Side-chain requirements of a minibinder against a DUF302 domain-containing protein

A loop tryptophan was the most distinctive residue of the site examined on this target, a DUF302 domain-containing protein from unclassified Gammaproteobacteria. The site also included a helical surface bearing acidic and aromatic side chains.

Target sequence: MHQYPHIFVIIFLSLFLSFHTHAHASGQNNNYEISSDKSLQDILEDIEFAMTEHNLRIVDRLHIGQAIKLRGNEDFPDYEVILYCNLTFAQKMLELDPELINTCPGRVTVRGKANSYIISAPLWPEQNTDIRLNELMHALNNQLIKIVDYAALEWSKPYEN

Starting minibinder, 63 residues: MTEEEKARLEAFFRGEIPLSDPEVQAALISAEQNGNYRSASDEEQRMFAMSRSALRELRRRQQ

Modelled complex:
Amino acid sequence: MHQYPHIFVIIFLSLFLSFHTHAHASGQNNNYEISSDKSLQDILEDIEFAMTEHNLRIVDRLHIGQAIKLRGNEDFPDYEVILYCNLTFAQKMLELDPELINTCPGRVTVRGKANSYIISAPLWPEQNTDIRLNELMHALNNQLIKIVDYAALEWSKPYEN
Amino acid sequence: MTEEEKARLEAFFRGEIPLSDPEVQAALISAEQNGNYRSASDEEQRMFAMSRSALRELRRRQQ
């Protein structure tokens, strides 16, 4: 009874290549993202307000798109990074897994052009072996989802028109 | 924020009352000044975000 080994290998290799390509292409597949037609200033103000209300200290603000524009590419898209930290969370996470220094501090990002932005937060992995780490990351991810949701919300312009 | 103010804002967000309504405007200001985001339900936090957006638009029109 000859099974279909060549057919299975070809199909299986194709599926593996697809999975490996997606994994390599993204690098951080677990992003929470929302599109927004708000102004960049309003988005950034609302991210910072929500971060503060969730006890996430803003560590730095990186105006990457503006820096590139100032080098002479005025049409370059906006790229904003807001770095956050909560030292109580950070201490607990680093005690459980020192390699998390490679992704701490966390970030919320905004990219795009006038009135067509994407607000994005890389979420922390919740499927670690240590359940205590998963609980910490779940709590932080819930805060990040609320921050991104808050920053994307706007009063609907249909009531204006 | 009072229950009356919440109901007014909900009607405003549904398009039943215009931004020019003085009680809507007062409710928007009250939400900014008196709202407690940290203790708010998910629904109230959404309302605060939408209220903040509407209040910024109102202030821009009044310049």

In the starting model, binder helices 1 and 3 gathered around target Trp155. Helix 3 also presented arginines to target Asp42, Glu45 and Asp46, while a binder loop lay against target Glu53 and His54. All structures and effects on binding described here were computed, and none was measured. Below, substituted residues always belong to the binder and their contact partners to the target.

1. The first design combined Phe12→Met, Met50→Glu and Glu57→Gln. Phe12 in helix 1 and Glu57 in helix 3 had rested against Trp155, while Met50, also in helix 3, had grazed Leu153, Glu154 and Trp155. The design was predicted to bind far worse than the start, which remained the current lead. No reliable binding pose emerged, and the three effects could not be separated.

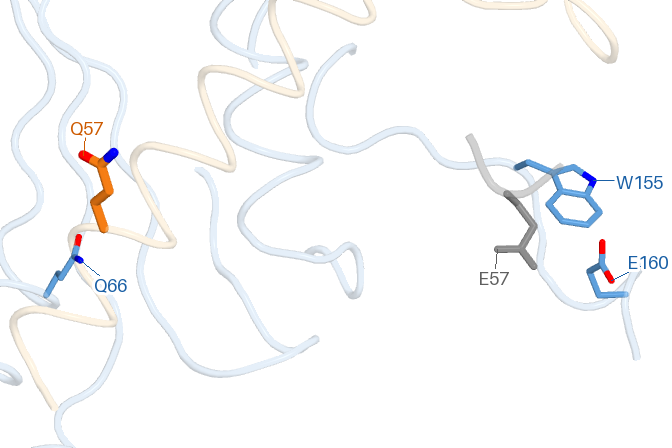
Glu57→Gln overlaid on the earlier pose near target Gln66, Trp155 and Glu160, with the old side chain gray, the new one orange and target residues blue. Throughout, dashed lines are the polar contacts of just the one model drawn; the text follows the consensus of the predictions, so the two can differ.

2. Glu57→Gln was next made alone, replacing the carboxylate beside Trp155 with a neutral amide. Predicted binding was much weaker, and the binder could not be placed with confidence. Since the two side chains are similar in size, charge may have mattered, although the contact with tryptophan did not explain how.

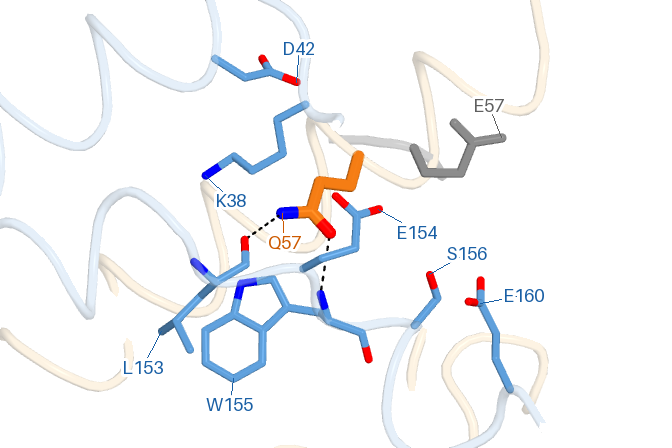
Glu57→Gln with target Lys38, Trp155 and Glu160.

3. Gln45→Arg, Met50→Arg and Arg61→Gln were introduced along helix 3. Gln45 had only brushed Lys146 and Tyr150, Met50 had skimmed the tryptophan loop, and Arg61 had formed a salt bridge with Glu160. This design was predicted to bind better and became the current lead. Arg50 lay against Leu153, Glu154, Trp155 and Pro158, whereas Arg45 sat near the like charge of Lys146 and Gln61 had no lasting partner. Fuller coverage of the loop was a plausible source of the gain, but no substitution was tested separately.

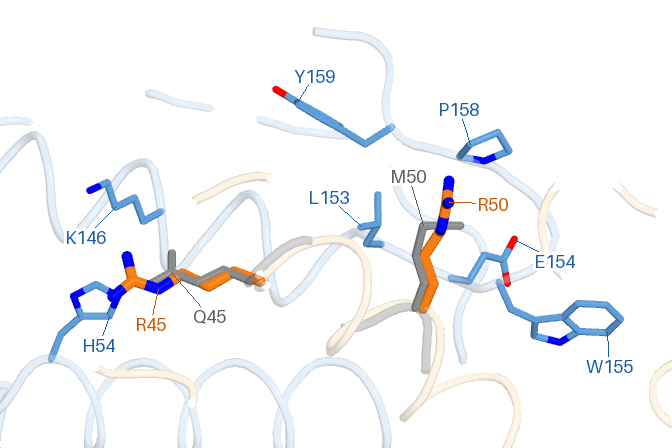
Met50→Arg and Gln45→Arg with target Lys146, Leu153, Trp155 and Pro158.

4. The next design carried Asp42→Phe, Arg50→Lys and Arg52→Glu. Binder Asp42 had paired with Lys146, Arg50 had covered the tryptophan loop, and Arg52 had bridged to Asp46 while touching Phe49 and Tyr150. The combination was predicted to be very harmful and gave no dependable pose. Removing two salt bridges and pointing a carboxylate toward Asp46 probably contributed.

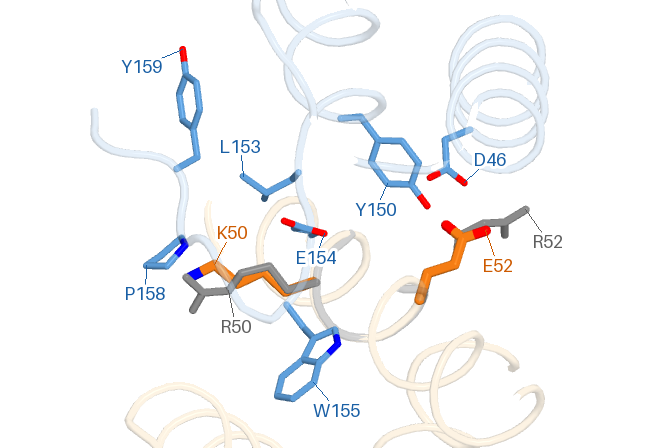
Arg50→Lys and Arg52→Glu overlaid on the earlier pose near target Asp46, Tyr150 and Trp155.

5. Ser53→Asn altered a helix 3 residue that had touched Glu154 and Trp155 and hydrogen-bonded to the Trp155 backbone. Predicted to bind more tightly, this design became the current lead. Asn53 retained both packing partners, reached Lys38 and bonded to the backbone of Leu153 instead, while binder Arg50 lost its contact with Glu154. The longer amide apparently suited the distance to the loop backbone better than the hydroxyl had.

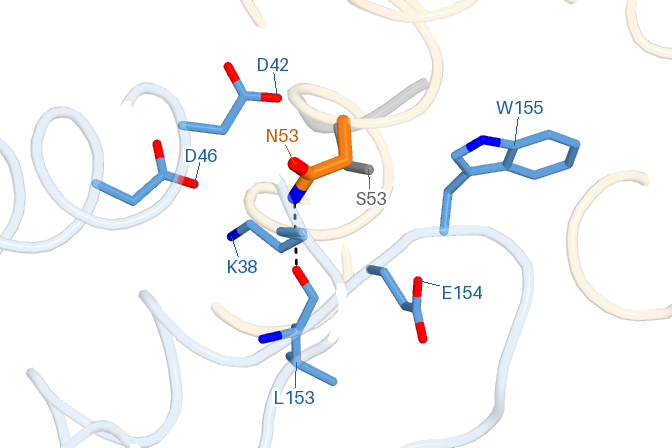
Ser53→Asn with target Lys38, Leu153, Glu154 and Trp155.

6. Glu10→Ala was combined with Phe12→Met and Glu57→Gln. Glu10 in helix 1 had made no persistent contact, while the other two had flanked Trp155. The design was predicted to bind far more weakly. Met12 still met the tryptophan, but Gln57 scarcely did, and Ala10 had no partner. Binder Arg52 gained contact with Phe49, yet binder Tyr37 and Arg38 lost contacts with His54, Thr52 and Glu53, suggesting a disturbance that spread across the interface.

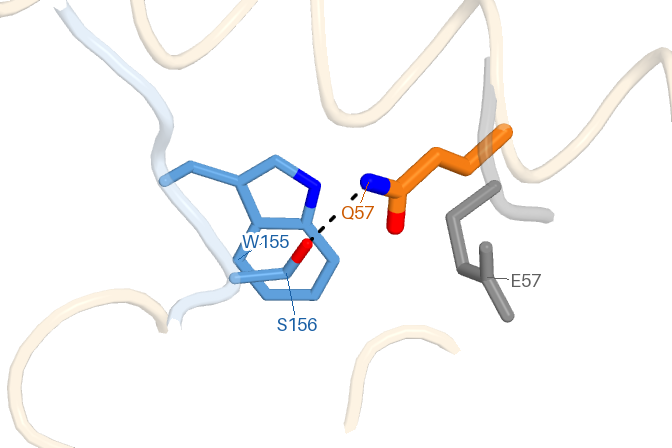
Glu57→Gln beside target Trp155 and Ser156.

7. Ala54→Trp placed a large aromatic ring in helix 3 where a methyl group had touched Trp155. The substitution was predicted to be strongly harmful. Trp54 contacted Trp155 through Pro158 and bonded to the Ser156 backbone, and binder Arg50 also bonded to Ser156. However, binder Phe12 moved from Trp155 to Pro158, and binder Arg38 lost its hydrogen bonds to Thr52 and Asn55. The added bulk seemed to gain local contacts by displacing more valuable ones.

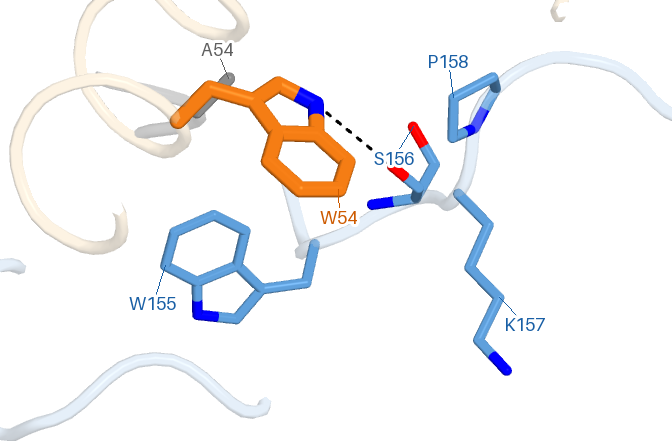
Ala54→Trp with target Trp155, Ser156, Lys157 and Pro158.

8. Phe12→Met, Arg50→Glu and Glu57→Gln changed three neighbors of Trp155, of which Arg50 also bonded to its backbone in the current lead. Binding was predicted to be far worse, with no trustworthy arrangement of the two chains. The result agreed with that of Glu57→Gln alone, so the cost of reversing the charge at position 50 remained unknown.

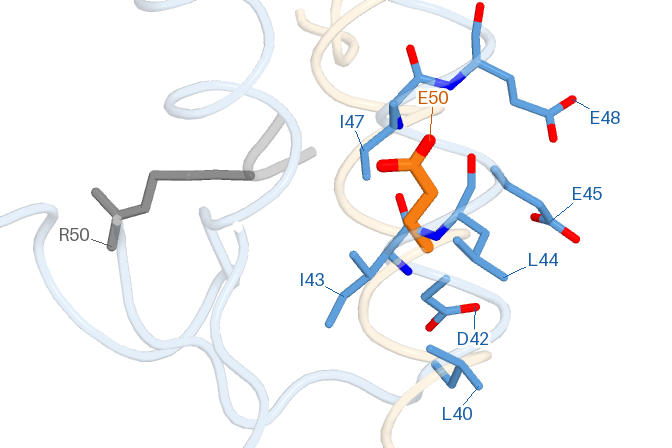
Arg50→Glu overlaid on the earlier pose, with target Asp42, Glu45 and Glu48.

9. Arg38→Asn shortened a binder loop residue that had formed a salt bridge with Glu53 and hydrogen bonds with Asn55 and the Thr52 backbone. The design was predicted to bind much more weakly. Asn38 hardly reached Glu53, binder Asp42 lost its bridge to Lys146, and binder Arg50 lost its bond to Trp155. Arginine's length and charge probably anchored this edge and helped to keep helix 3 seated.

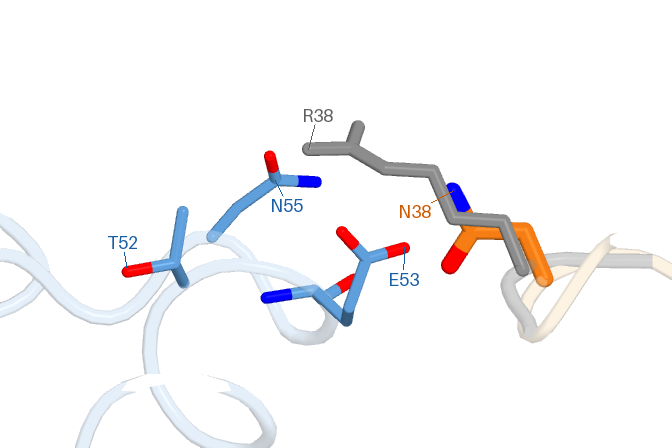
Arg38→Asn with target Thr52, Glu53 and Asn55.

10. Arg45→Tyr, Ala54→Phe and Arg60→His were made together. Arg45 had lain near Lys146, Ala54 had touched Trp155, and Arg60 had paired with target Asp42. The set was predicted to be highly harmful, and the pose was uncertain. Any relief of repulsion at position 45 was perhaps outweighed by crowding at 54 or by removal of the charge at 60.

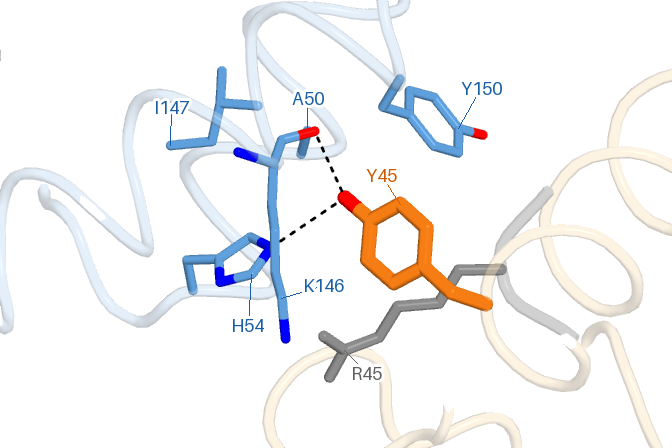
Arg45→Tyr with target His54, Lys146 and Tyr150.

11. Another design joined Phe12→Met and Arg50→Glu with Ser51→Ala. The first two residues had engaged Trp155, whereas Ser51 had no regular partner. It was predicted to bind far worse and yielded no convincing complex. Because binder Glu57 was retained, preserving that residue evidently could not offset these other changes near the tryptophan.

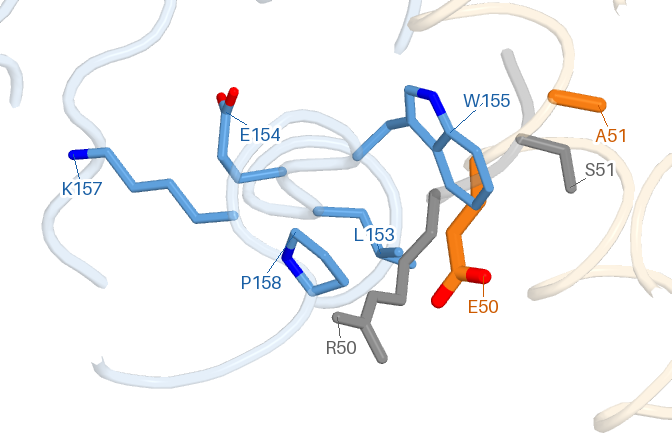
Arg50→Glu and Ser51→Ala with target Glu154, Trp155 and Pro158.

12. Phe12→His, Arg56→Glu and Arg60→Gln involved two parts of the site. Phe12 had leaned on Trp155, Arg56 had bridged target Asp42, Glu45 and Asp46 while lying near Lys38, and Arg60 had shared target Asp42. Much weaker binding was predicted, without a credible pose. An acid facing three carboxylates was a likely liability, although the more polar ring at position 12 may also have contributed.

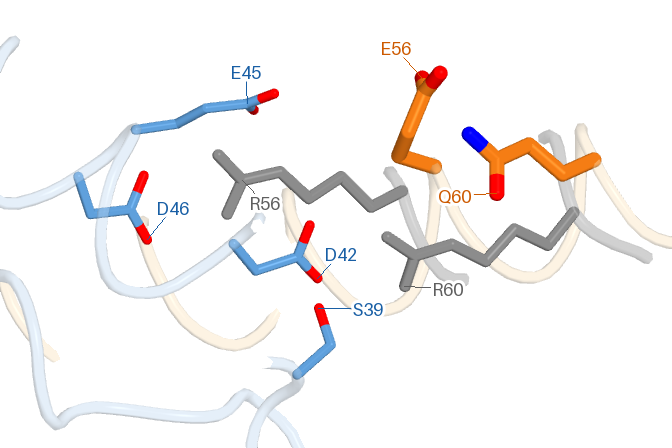
Arg56→Glu and Arg60→Gln overlaid on the earlier pose near target Asp42, Glu45 and Asp46.

13. Arg46→Trp, Asn53→Ile and Arg56→Tyr made helix 3 more hydrophobic. Arg46 had rested on Leu153, Asn53 had bonded to that residue's backbone, and Arg56 had faced the acidic cluster. This design was predicted to bind far less tightly, and its placement was unresolved. Isoleucine cannot form a side-chain hydrogen bond and tyrosine carries no positive charge, so lost polar pairing was a reasonable explanation.

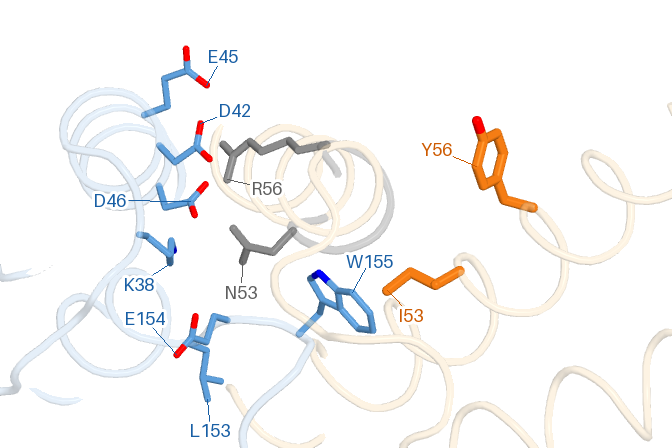
Asn53→Ile and Arg56→Tyr overlaid on the earlier pose near target Asp42, Asp46 and Leu153.

14. Arg46→Leu, Ala54→Gly and Arg60→Ala reduced the residues that had met target Leu153, Trp155 and Asp42, respectively. Together they were predicted to be very harmful, leaving no well-defined complex. Glycine may have loosened the helix, and alanine could not maintain the salt bridge, but neither effect was isolated.

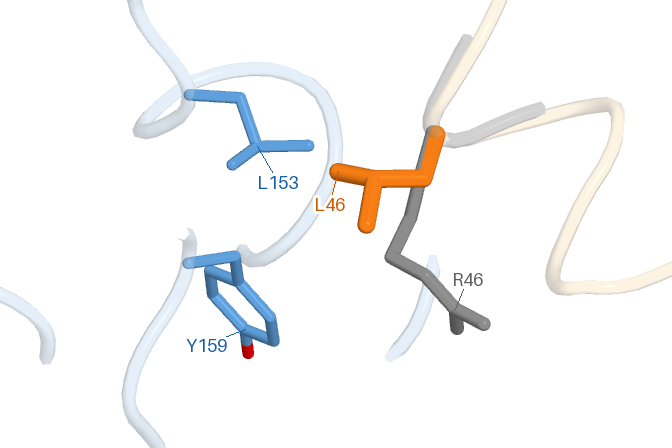
Arg46→Leu overlaid on the earlier pose near target Leu153 and Tyr159.

15. Arg50→Gln alone replaced a side chain that had lain along Trp155 and bonded to its backbone. The prediction was for far worse binding, with no reliable pose. This established the modelled importance of Arg50 in the current lead, probably because a shorter, neutral side chain could not reproduce its hold on the loop.

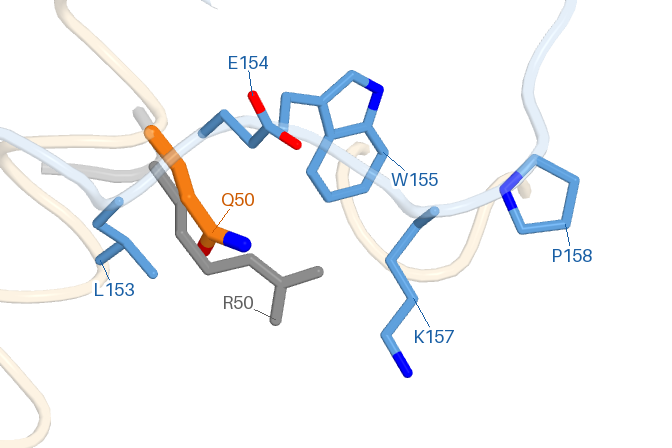
Arg50→Gln with target Leu153, Glu154, Trp155 and Pro158.

16. Tyr37→Lys accompanied Ala54→Thr and Arg56→Val. From the binder loop, Tyr37 had contacted Phe49, Glu53, His54 and Tyr150, with a hydrogen bond to His54. Ala54 had adjoined Trp155, and Arg56 the acidic cluster. The design was predicted to bind much worse and could not be positioned confidently. Loss of the ring and the salt bridges could each have mattered, as could placing two β-branched residues in a helix.

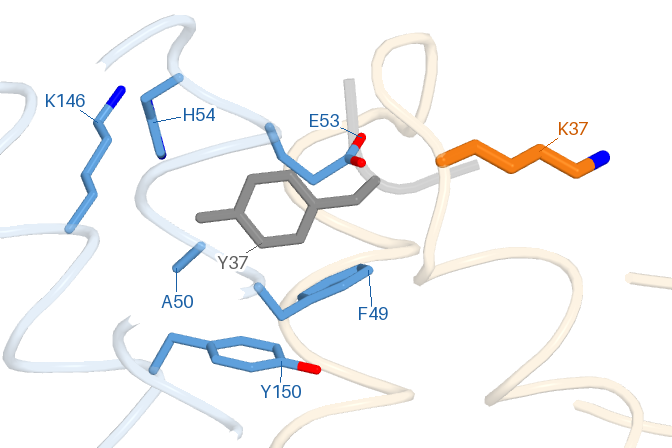
Tyr37→Lys overlaid on the earlier pose near target Phe49, Glu53, His54 and Tyr150.

17. Arg38→Asn, Arg46→Met and Ala54→Phe changed residues that had engaged the Glu53 region, Leu153 and Trp155, respectively. Predicted binding was far weaker, and no dependable geometry was obtained. Arg38→Asn had been unfavorable alone, as had a large ring at position 54, so little could be inferred about Met46.

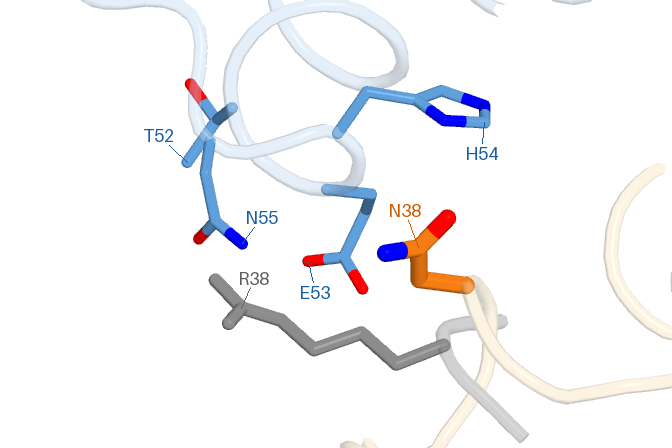
Arg38→Asn with target Thr52, Glu53, His54 and Asn55.

18. Phe13→Ala and Arg45→Tyr were combined with the reversion Asn53→Ser. Phe13 in helix 1 had lightly touched Trp155, Arg45 had neighbored Lys146, and Asn53 had contacted Lys38 and the tryptophan loop. The design was predicted to bind far worse. Ala13 touched Tyr159, Tyr45 bonded to His54 and the Lys146 backbone, and binder Arg52 gained contacts with Phe49 and Tyr150. However, Ser53 kept only Trp155, binder Tyr37 lost His54, and binder Arg38 lost Thr52. Tyr45 may have competed with Tyr37 for the histidine, compounding the loss of Asn53.

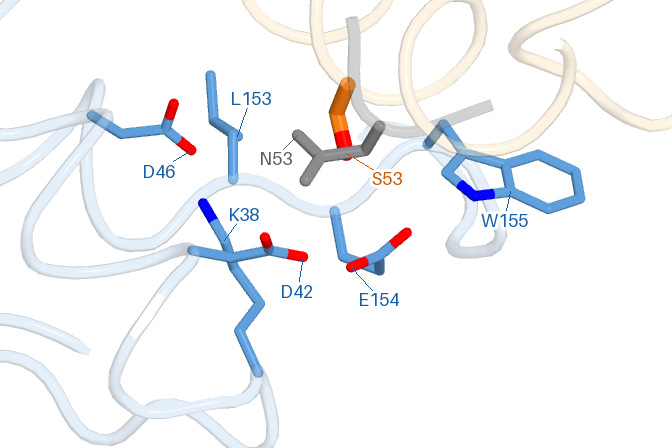
Asn53→Ser with target Lys38, Leu153, Glu154 and Trp155.

Design 5 was the best overall, carrying Gln45→Arg, Met50→Arg, Ser53→Asn and Arg61→Gln. It was predicted to bind far better than the start, although confidence in its modelled interface was only moderate.

Final sequence: MTEEEKARLEAFFRGEIPLSDPEVQAALISAEQNGNYRSASDEERRMFARSRNALRELRRQQQ

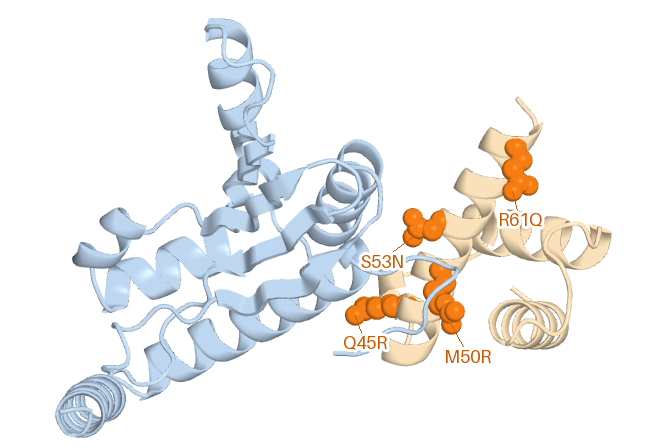
The final complex, with the target pale blue, the binder pale orange and side chains that differ from the start as orange spheres.

The predictions favored a binder that enclosed target Trp155 and hydrogen-bonded to the backbone of its loop. Single substitutions supported arginine at binder position 50, asparagine at 53, a small alanine at 54 and glutamate at 57, together with arginine at 38 to reach target Glu53. Evidence from contacts and combined substitutions was less direct. It favored aromatic binder residues Phe12 and Tyr37, binder Arg46 against target Leu153, binder Asp42 opposite target Lys146, and arginines at binder positions 52, 56 and 60 facing the acidic helix.

The predictions disfavored bulk at binder position 54, neutral amides at 38, 50 or 57, and, less certainly, acids directed at the target's carboxylates. Added contacts did not improve predicted binding when the binder loop carrying Tyr37 and Arg38 lost part of its hold on the target.